Researcher: The target is the metal binding domain of Ada: MIQHSQISPEDLRSKIHSREICFGGNKQLKIYGLFSCRSGKRMKKENRVFFTDEKDALQNNYRPCGHCMREAYQQWKELIVKRKLQG

The starting design is a 92-residue minibinder: QTLVERYFELEKEMDKVYEEFLKDAKKEYKKNYKGYMPYSTFKKAFLKTSKKGKEYKKLSDKSLKFLKKYYDEEDPDDDFYEKEMKYYAKLQ

A model of the two together, with the target as the first chain:
Amino acid sequence: MIQHSQISPEDLRSKIHSREICFGGNKQLKIYGLFSCRSGKRMKKENRVFFTDEKDALQNNYRPCGHCMREAYQQWKELIVKRKLQG
Amino acid sequence: QTLVERYFELEKEMDKVYEEFLKDAKKEYKKNYKGYMPYSTFKKAFLKTSKKGKEYKKLSDKSLKFLKKYYDEEDPDDDFYEKEMKYYAKLQ
Repeated sequence: MIQHSQISPEDLRSKIHSREICFGGNKQLKIYGLFSCRSGKRMKKENRVFFTDEKDALQNNYRPCGHCMREAYQQWKELIVKRKLQG
Repeated sequence: QTLVERYFELEKEMDKVYEEFLKDAKKEYKKNYKGYMPYSTFKKAFLKTSKKGKEYKKLSDKSLKFLKKYYDEEDPDDDFYEKEMKYYAKLQ
């Protein structure tokens, strides 16, 4: 997880191009999603984080965006429900 | 009640309607469309045309407007960040 406020624009651009960063996230909501997501475009830089992949985001307790990643969000909810039932 | 709490209450409502949509979609698919197209193709179309699908769309639009109105009102001069994020989306 990389904070937007702690990475230079040049490094960020390079990491996105090389696919070392694939997702963005919101620290207040603990939600990750695509860079094209409409819900995240007005987010302040201080609240934005970046992840290498979905595993990185999930390990930091972020969950998929219900708008741009609806299928992943539904799958994530099912996994959380199964884990609660198994105890 | 915090802004985050209000957002998640709206999300719960969206989830309830989407679950009802999924139940309707499975019934309609099994009855009239199984064997004629993949379920994923049917579900995408049914989300746009069904009663619960249209209700979900209205709630989804409300959720996006809610975030725009309440999430980011302290600094209105963020056009630079929006352009930057559009650029990064194109790199993917």

What is the site like?

Modeller: The target offers hydrophobic side chains such as Leu12, Ile16, Leu29 and Phe35, a basic loop running through Arg38, Arg42 and Lys44, and a largely polar helix bearing Arg70, Gln74 and Lys77. The starting design, our current lead, has no reliable placement on it. All structures and outcomes here are computed predictions, so experiments might show something different.

Researcher: What does isoleucine in place of Met85 do, in the binder's helix 4?

Modeller: It ranks about the same, so methionine stays. The branched, hydrophobic Ile85 rests against target Phe35, but that brings no advantage.

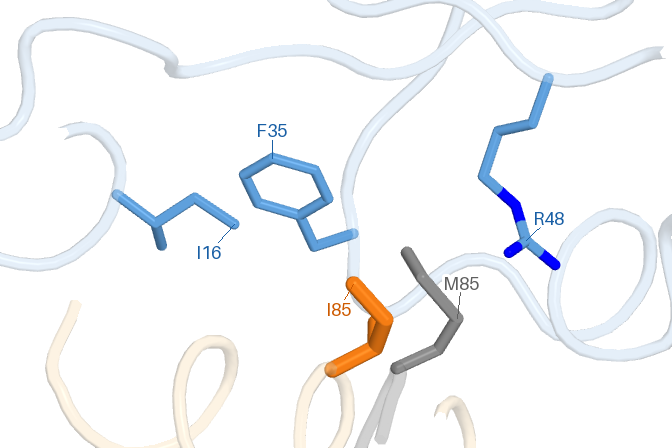
Isoleucine in place of Met85 near target Ile16, Phe35 and Arg48, with the old side chain gray, the new orange and target residues blue. Each close-up shows one of several predicted models, with close polar atoms joined by dashes; the discussion ignores those that don't recur across predictions.

Researcher: And glutamine in place of Tyr71, in helix 3?

Modeller: The ranking is essentially unchanged, and tyrosine stays. Gln71 hydrogen bonds with target Arg70 and lies against target Gln74, though the unsettled starting design offers no contacts for comparison.

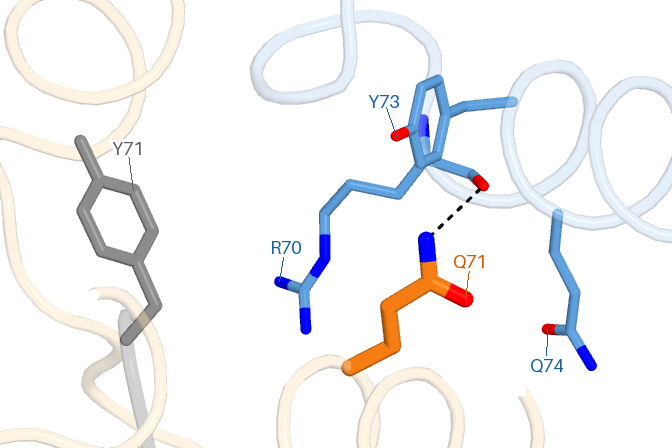
Glutamine in place of Tyr71, overlaid near target Arg70, Tyr73 and Gln74.

Researcher: What about tryptophan in place of Asp75, in the loop after helix 3?

Modeller: That variant ranks lower and is dropped. A small acid becomes a bulky aromatic, but neither design docks reliably, so contacts cannot explain the decline.

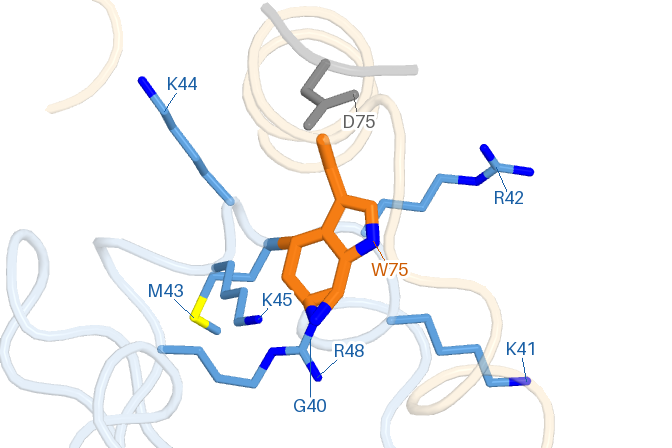
Tryptophan in place of Asp75, overlaid near target Arg42, Met43 and Lys44.

Researcher: Glutamate in place of Leu64 in helix 3, with arginine in place of Tyr88 in helix 4?

Modeller: The pair ranks lower and is set aside. Both swaps put charge where a side chain could offer hydrophobic packing, but the placement remains uncertain and neither can be blamed individually.

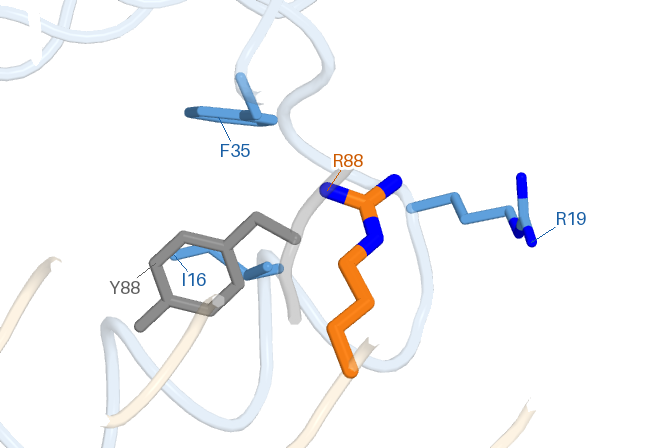
Arginine in place of Tyr88, overlaid near target Ile16, Arg19 and Phe35.

Researcher: How about tryptophan in place of Tyr81 and asparagine in place of Lys83, both in helix 4?

Modeller: This variant ranks higher and becomes the current lead. The binder now has a defined position, with Trp81 against target His4, Pro9 and Leu12, while Asn83 makes no lasting target contact. The broad indole ring plausibly suits that partly hydrophobic patch, although the two swaps' effects cannot be separated.

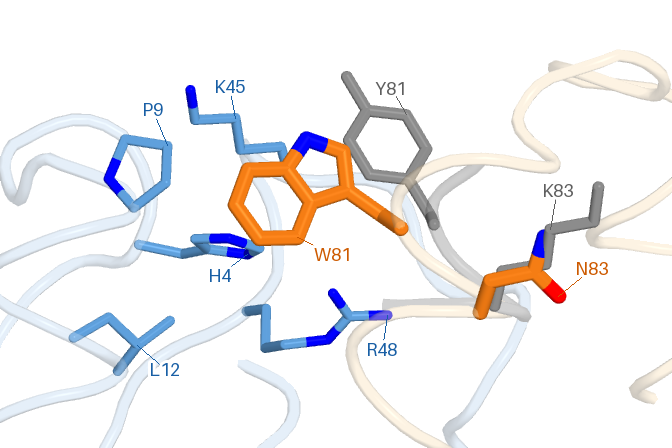
Tryptophan in place of Tyr81 and asparagine in place of Lys83, with target His4, Pro9 and Leu12.

Researcher: Tryptophan in place of Glu74 in helix 3, plus tyrosine in place of Leu91 in helix 4?

Modeller: Together they rank far lower, so neither is kept. In the current lead, binder Glu74 lies against target Lys44, and Leu91 against target Ile16 and His17. The variant no longer docks reliably. Either larger ring might fit poorly.

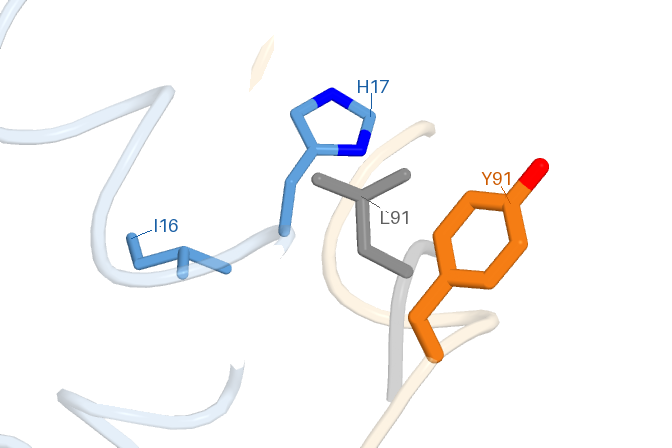
Tyrosine in place of Leu91, overlaid near target Ile16 and His17.

Researcher: What happens with asparagine in place of Asp75?

Modeller: It ranks higher and is carried forward. Aspartate only rests against target Lys44. Asn75 keeps that contact and adds hydrogen bonds to the backbone of target Arg42 and Met43. An amide can donate hydrogen bonds as aspartate cannot, which may suit this loop without tryptophan's bulk. Elsewhere, binder Glu74 gains a hydrogen bond to target Asn47, while binder Tyr18 loses one to target Arg70.

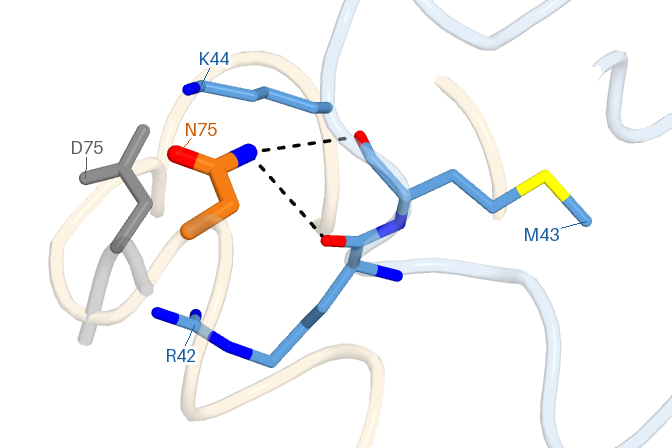
Asparagine in place of Asp75, with target Arg42, Met43 and Lys44.

Researcher: And asparagine in place of Asp72, in helix 3?

Modeller: That ranks about level with the current lead, so aspartate remains. Its salt bridge with target Arg42 becomes a hydrogen bond, suggesting that a neutral polar partner serves about as well here.

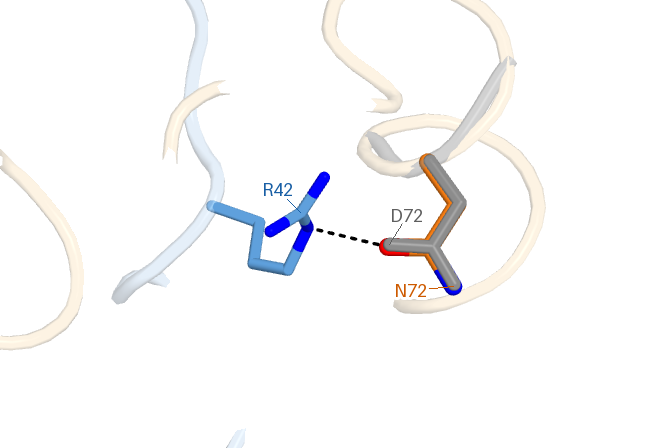
Asparagine in place of Asp72, with target Arg42.

Researcher: What about threonine in place of Ala89, in helix 4?

Modeller: It ranks far lower and is discarded. Alanine nestles against target Phe35 and Ser36, whereas threonine keeps only Ser36. Neighbouring contacts shift too: binder Trp81 leaves target Pro9 and picks up Arg48 and Phe50, and binder Met85 loses target Lys41 and Arg48. The larger, branched side chain probably disturbs how the helix sits.

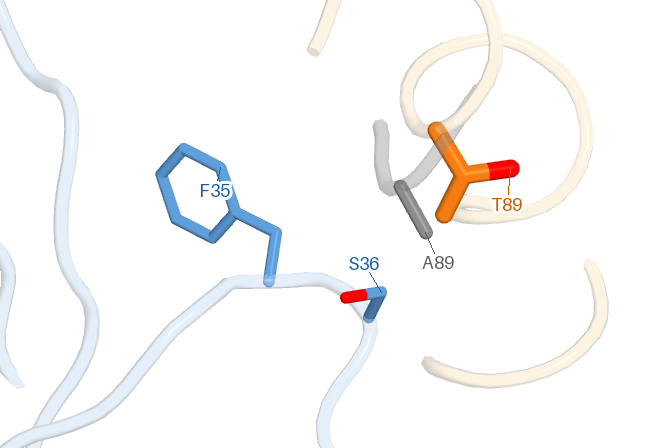
Threonine in place of Ala89, with target Phe35 and Ser36.

Researcher: Phenylalanine in place of Leu3, in helix 1?

Modeller: This one ranks far higher and takes over as the current lead. Leucine has no consistent target contact, but the longer aromatic side chain reaches target Gln28 and Leu29. Along the helix, Val4 gains contact with target Gln28, Tyr7 with target Leu29, and Asp15 forms a salt bridge with target Arg70. Some packing by binder Phe8 and Tyr71 is lost, yet the ring seems to help anchor helix 1.

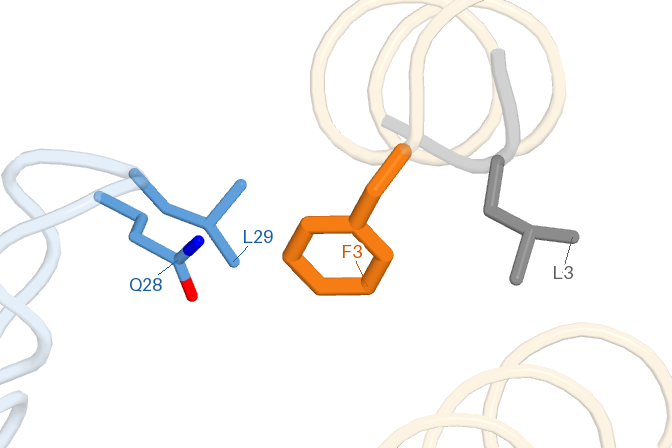
Phenylalanine in place of Leu3, with target Gln28 and Leu29.

Researcher: In the same helix, glutamine in place of Val4 and glutamate in place of Met14?

Modeller: The ranking hardly moves, and neither is adopted. Gln4 touches target Gln28 and Leu29 as valine does. Met14 leans on target His67, whereas Glu14 only grazes His67 and Arg70. That histidine also trades a hydrogen bond with binder Ser63 for one with binder Tyr7, so gains and losses may cancel.

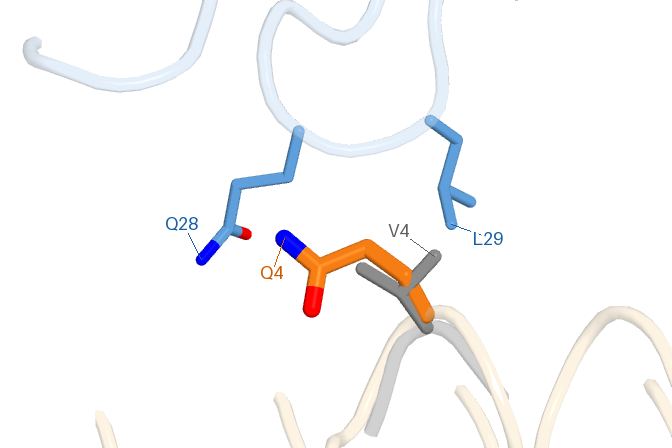
Glutamine in place of Val4, with target Gln28 and Leu29.

Researcher: Glutamine in place of Glu11 in helix 1, together with isoleucine in place of Leu91?

Modeller: The variant ranks far lower, leaving the current lead in place. Glu11 forms a salt bridge with target Arg63 and a hydrogen bond with target Tyr73. Leu91 meets target Ile16 and His17, and its backbone hydrogen bonds to target Arg19. After the swaps, no dependable placement remains. The lost charge, the altered branching or both could be responsible.

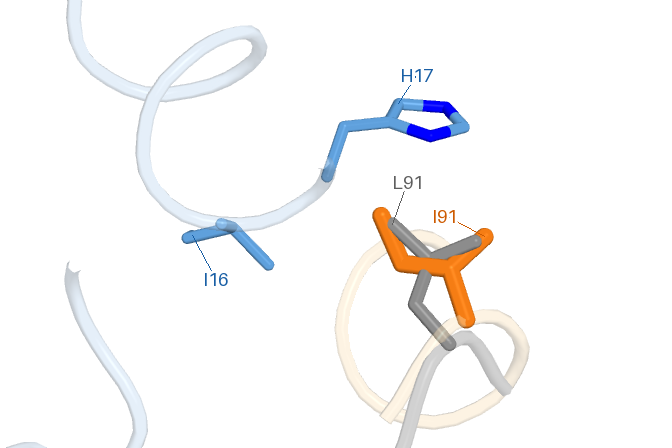
Isoleucine in place of Leu91, with target Ile16 and His17.

Researcher: How does proline in place of Tyr71 fare?

Modeller: It ranks far lower, so tyrosine is retained. Tyr71 hydrogen bonds to target Asn26 and lies against target Arg42 and Met43, while proline touches only target Lys44. Binder Asp15, Tyr18 and Glu19 also lose polar contacts. Since glutamine made little difference here in the starting design, proline's tendency to distort helices may matter alongside the missing ring.

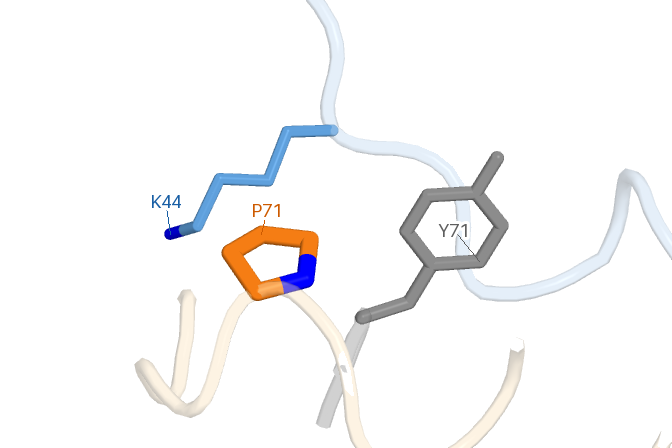
Proline in place of Tyr71, overlaid near target Lys44.

Researcher: Phenylalanine in place of Tyr7 in helix 1, with valine in place of Ala89?

Modeller: That combination ranks far lower and is dropped. Local contacts don't explain it: Phe7 still meets target Leu29 and Ile31, and Val89 still meets target Phe35 and Ser36. Further away, binder Phe80 gains contacts while helix 1 loses some with target Arg70, Glu71 and Tyr73. Crowding at position 89 would fit the threonine result, but losing Tyr7's hydroxyl could also contribute.

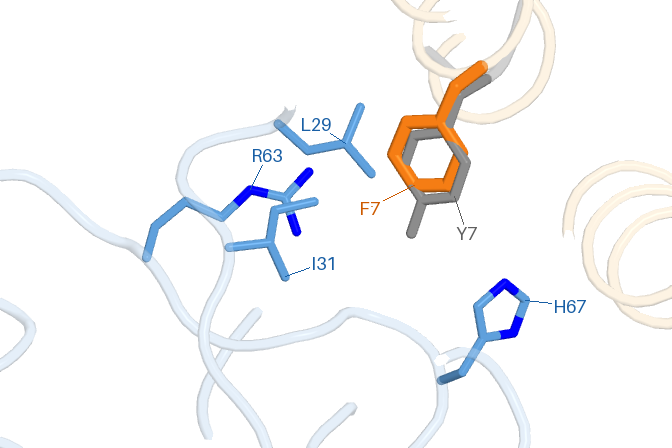
Phenylalanine in place of Tyr7, with target Leu29, Ile31, Arg63 and His67.

Researcher: What about glutamine in place of Glu19, in helix 1?

Modeller: The two rank about equally, and glutamate stays. Gln19 keeps the hydrogen bond to target Gln74 but gives up the salt bridge with target Lys77, which suggests that this charge pair is dispensable.

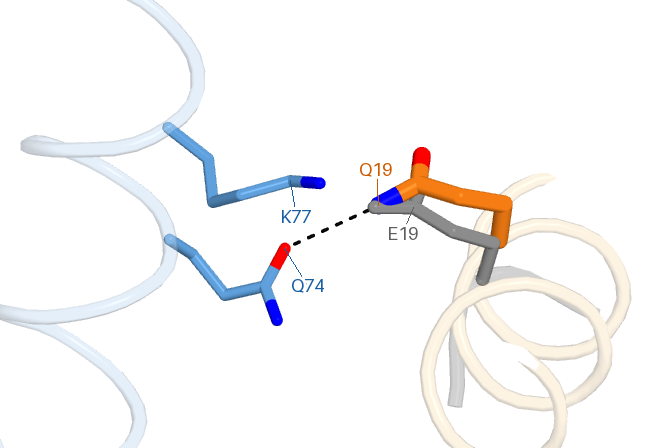
Glutamine in place of Glu19, with target Gln74 and Lys77.

Researcher: And tyrosine in place of Asn75, with aspartate in place of Ala89?

Modeller: They rank far lower and are not kept. Tyr75 still touches target Lys44 but lacks asparagine's backbone hydrogen bond to target Arg42. Asp89 loses alanine's contacts with target Phe35 and Ser36, perhaps because a charge is costly to bury there. Either swap could account for the drop.

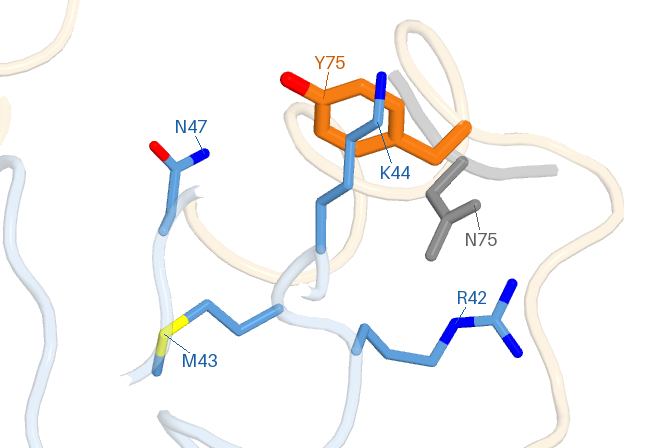
Tyrosine in place of Asn75, with target Arg42, Met43, Lys44 and Asn47.

Researcher: Which design is best overall?

Modeller: The one with phenylalanine in place of Leu3, asparagine in place of Asp75, tryptophan in place of Tyr81 and asparagine in place of Lys83. It ranks far higher than the start and has a confidently predicted interface. Its sequence is: QTFVERYFELEKEMDKVYEEFLKDAKKEYKKNYKGYMPYSTFKKAFLKTSKKGKEYKKLSDKSLKFLKKYYDEENPDDDFWENEMKYYAKLQ

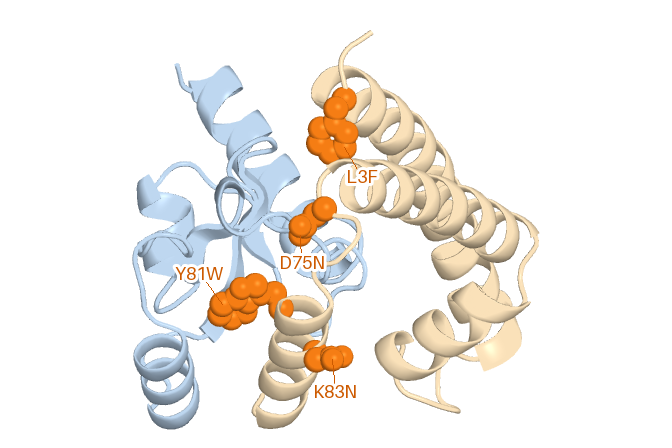
The final complex, with the target pale blue, the binder pale orange and side chains that differ from the start as orange spheres.

Researcher: So what does this target want from a binder?

Modeller: The predictions favor two hydrophobic anchors supported by polar contacts. On binder helix 1, an aromatic at position 3 joins Tyr7 around target Leu29, while the acids Glu11 and Asp15 pair with target Arg63 and Arg70. On helix 4, large side chains at Trp81, Met85, Tyr88 and Leu91 cover target Pro9, Leu12, Ile16 and Phe35, with a small alanine at 89. Between those anchors, the target's basic loop is met by Tyr71, an acid or amide at 72, and a compact amide at 75.

The predictions disfavor proline at binder position 71, large aromatics at 75, and bigger or charged side chains at 89, where threonine gives the cleanest evidence. They also support keeping Glu11 and Leu91, though that rests on paired swaps alone.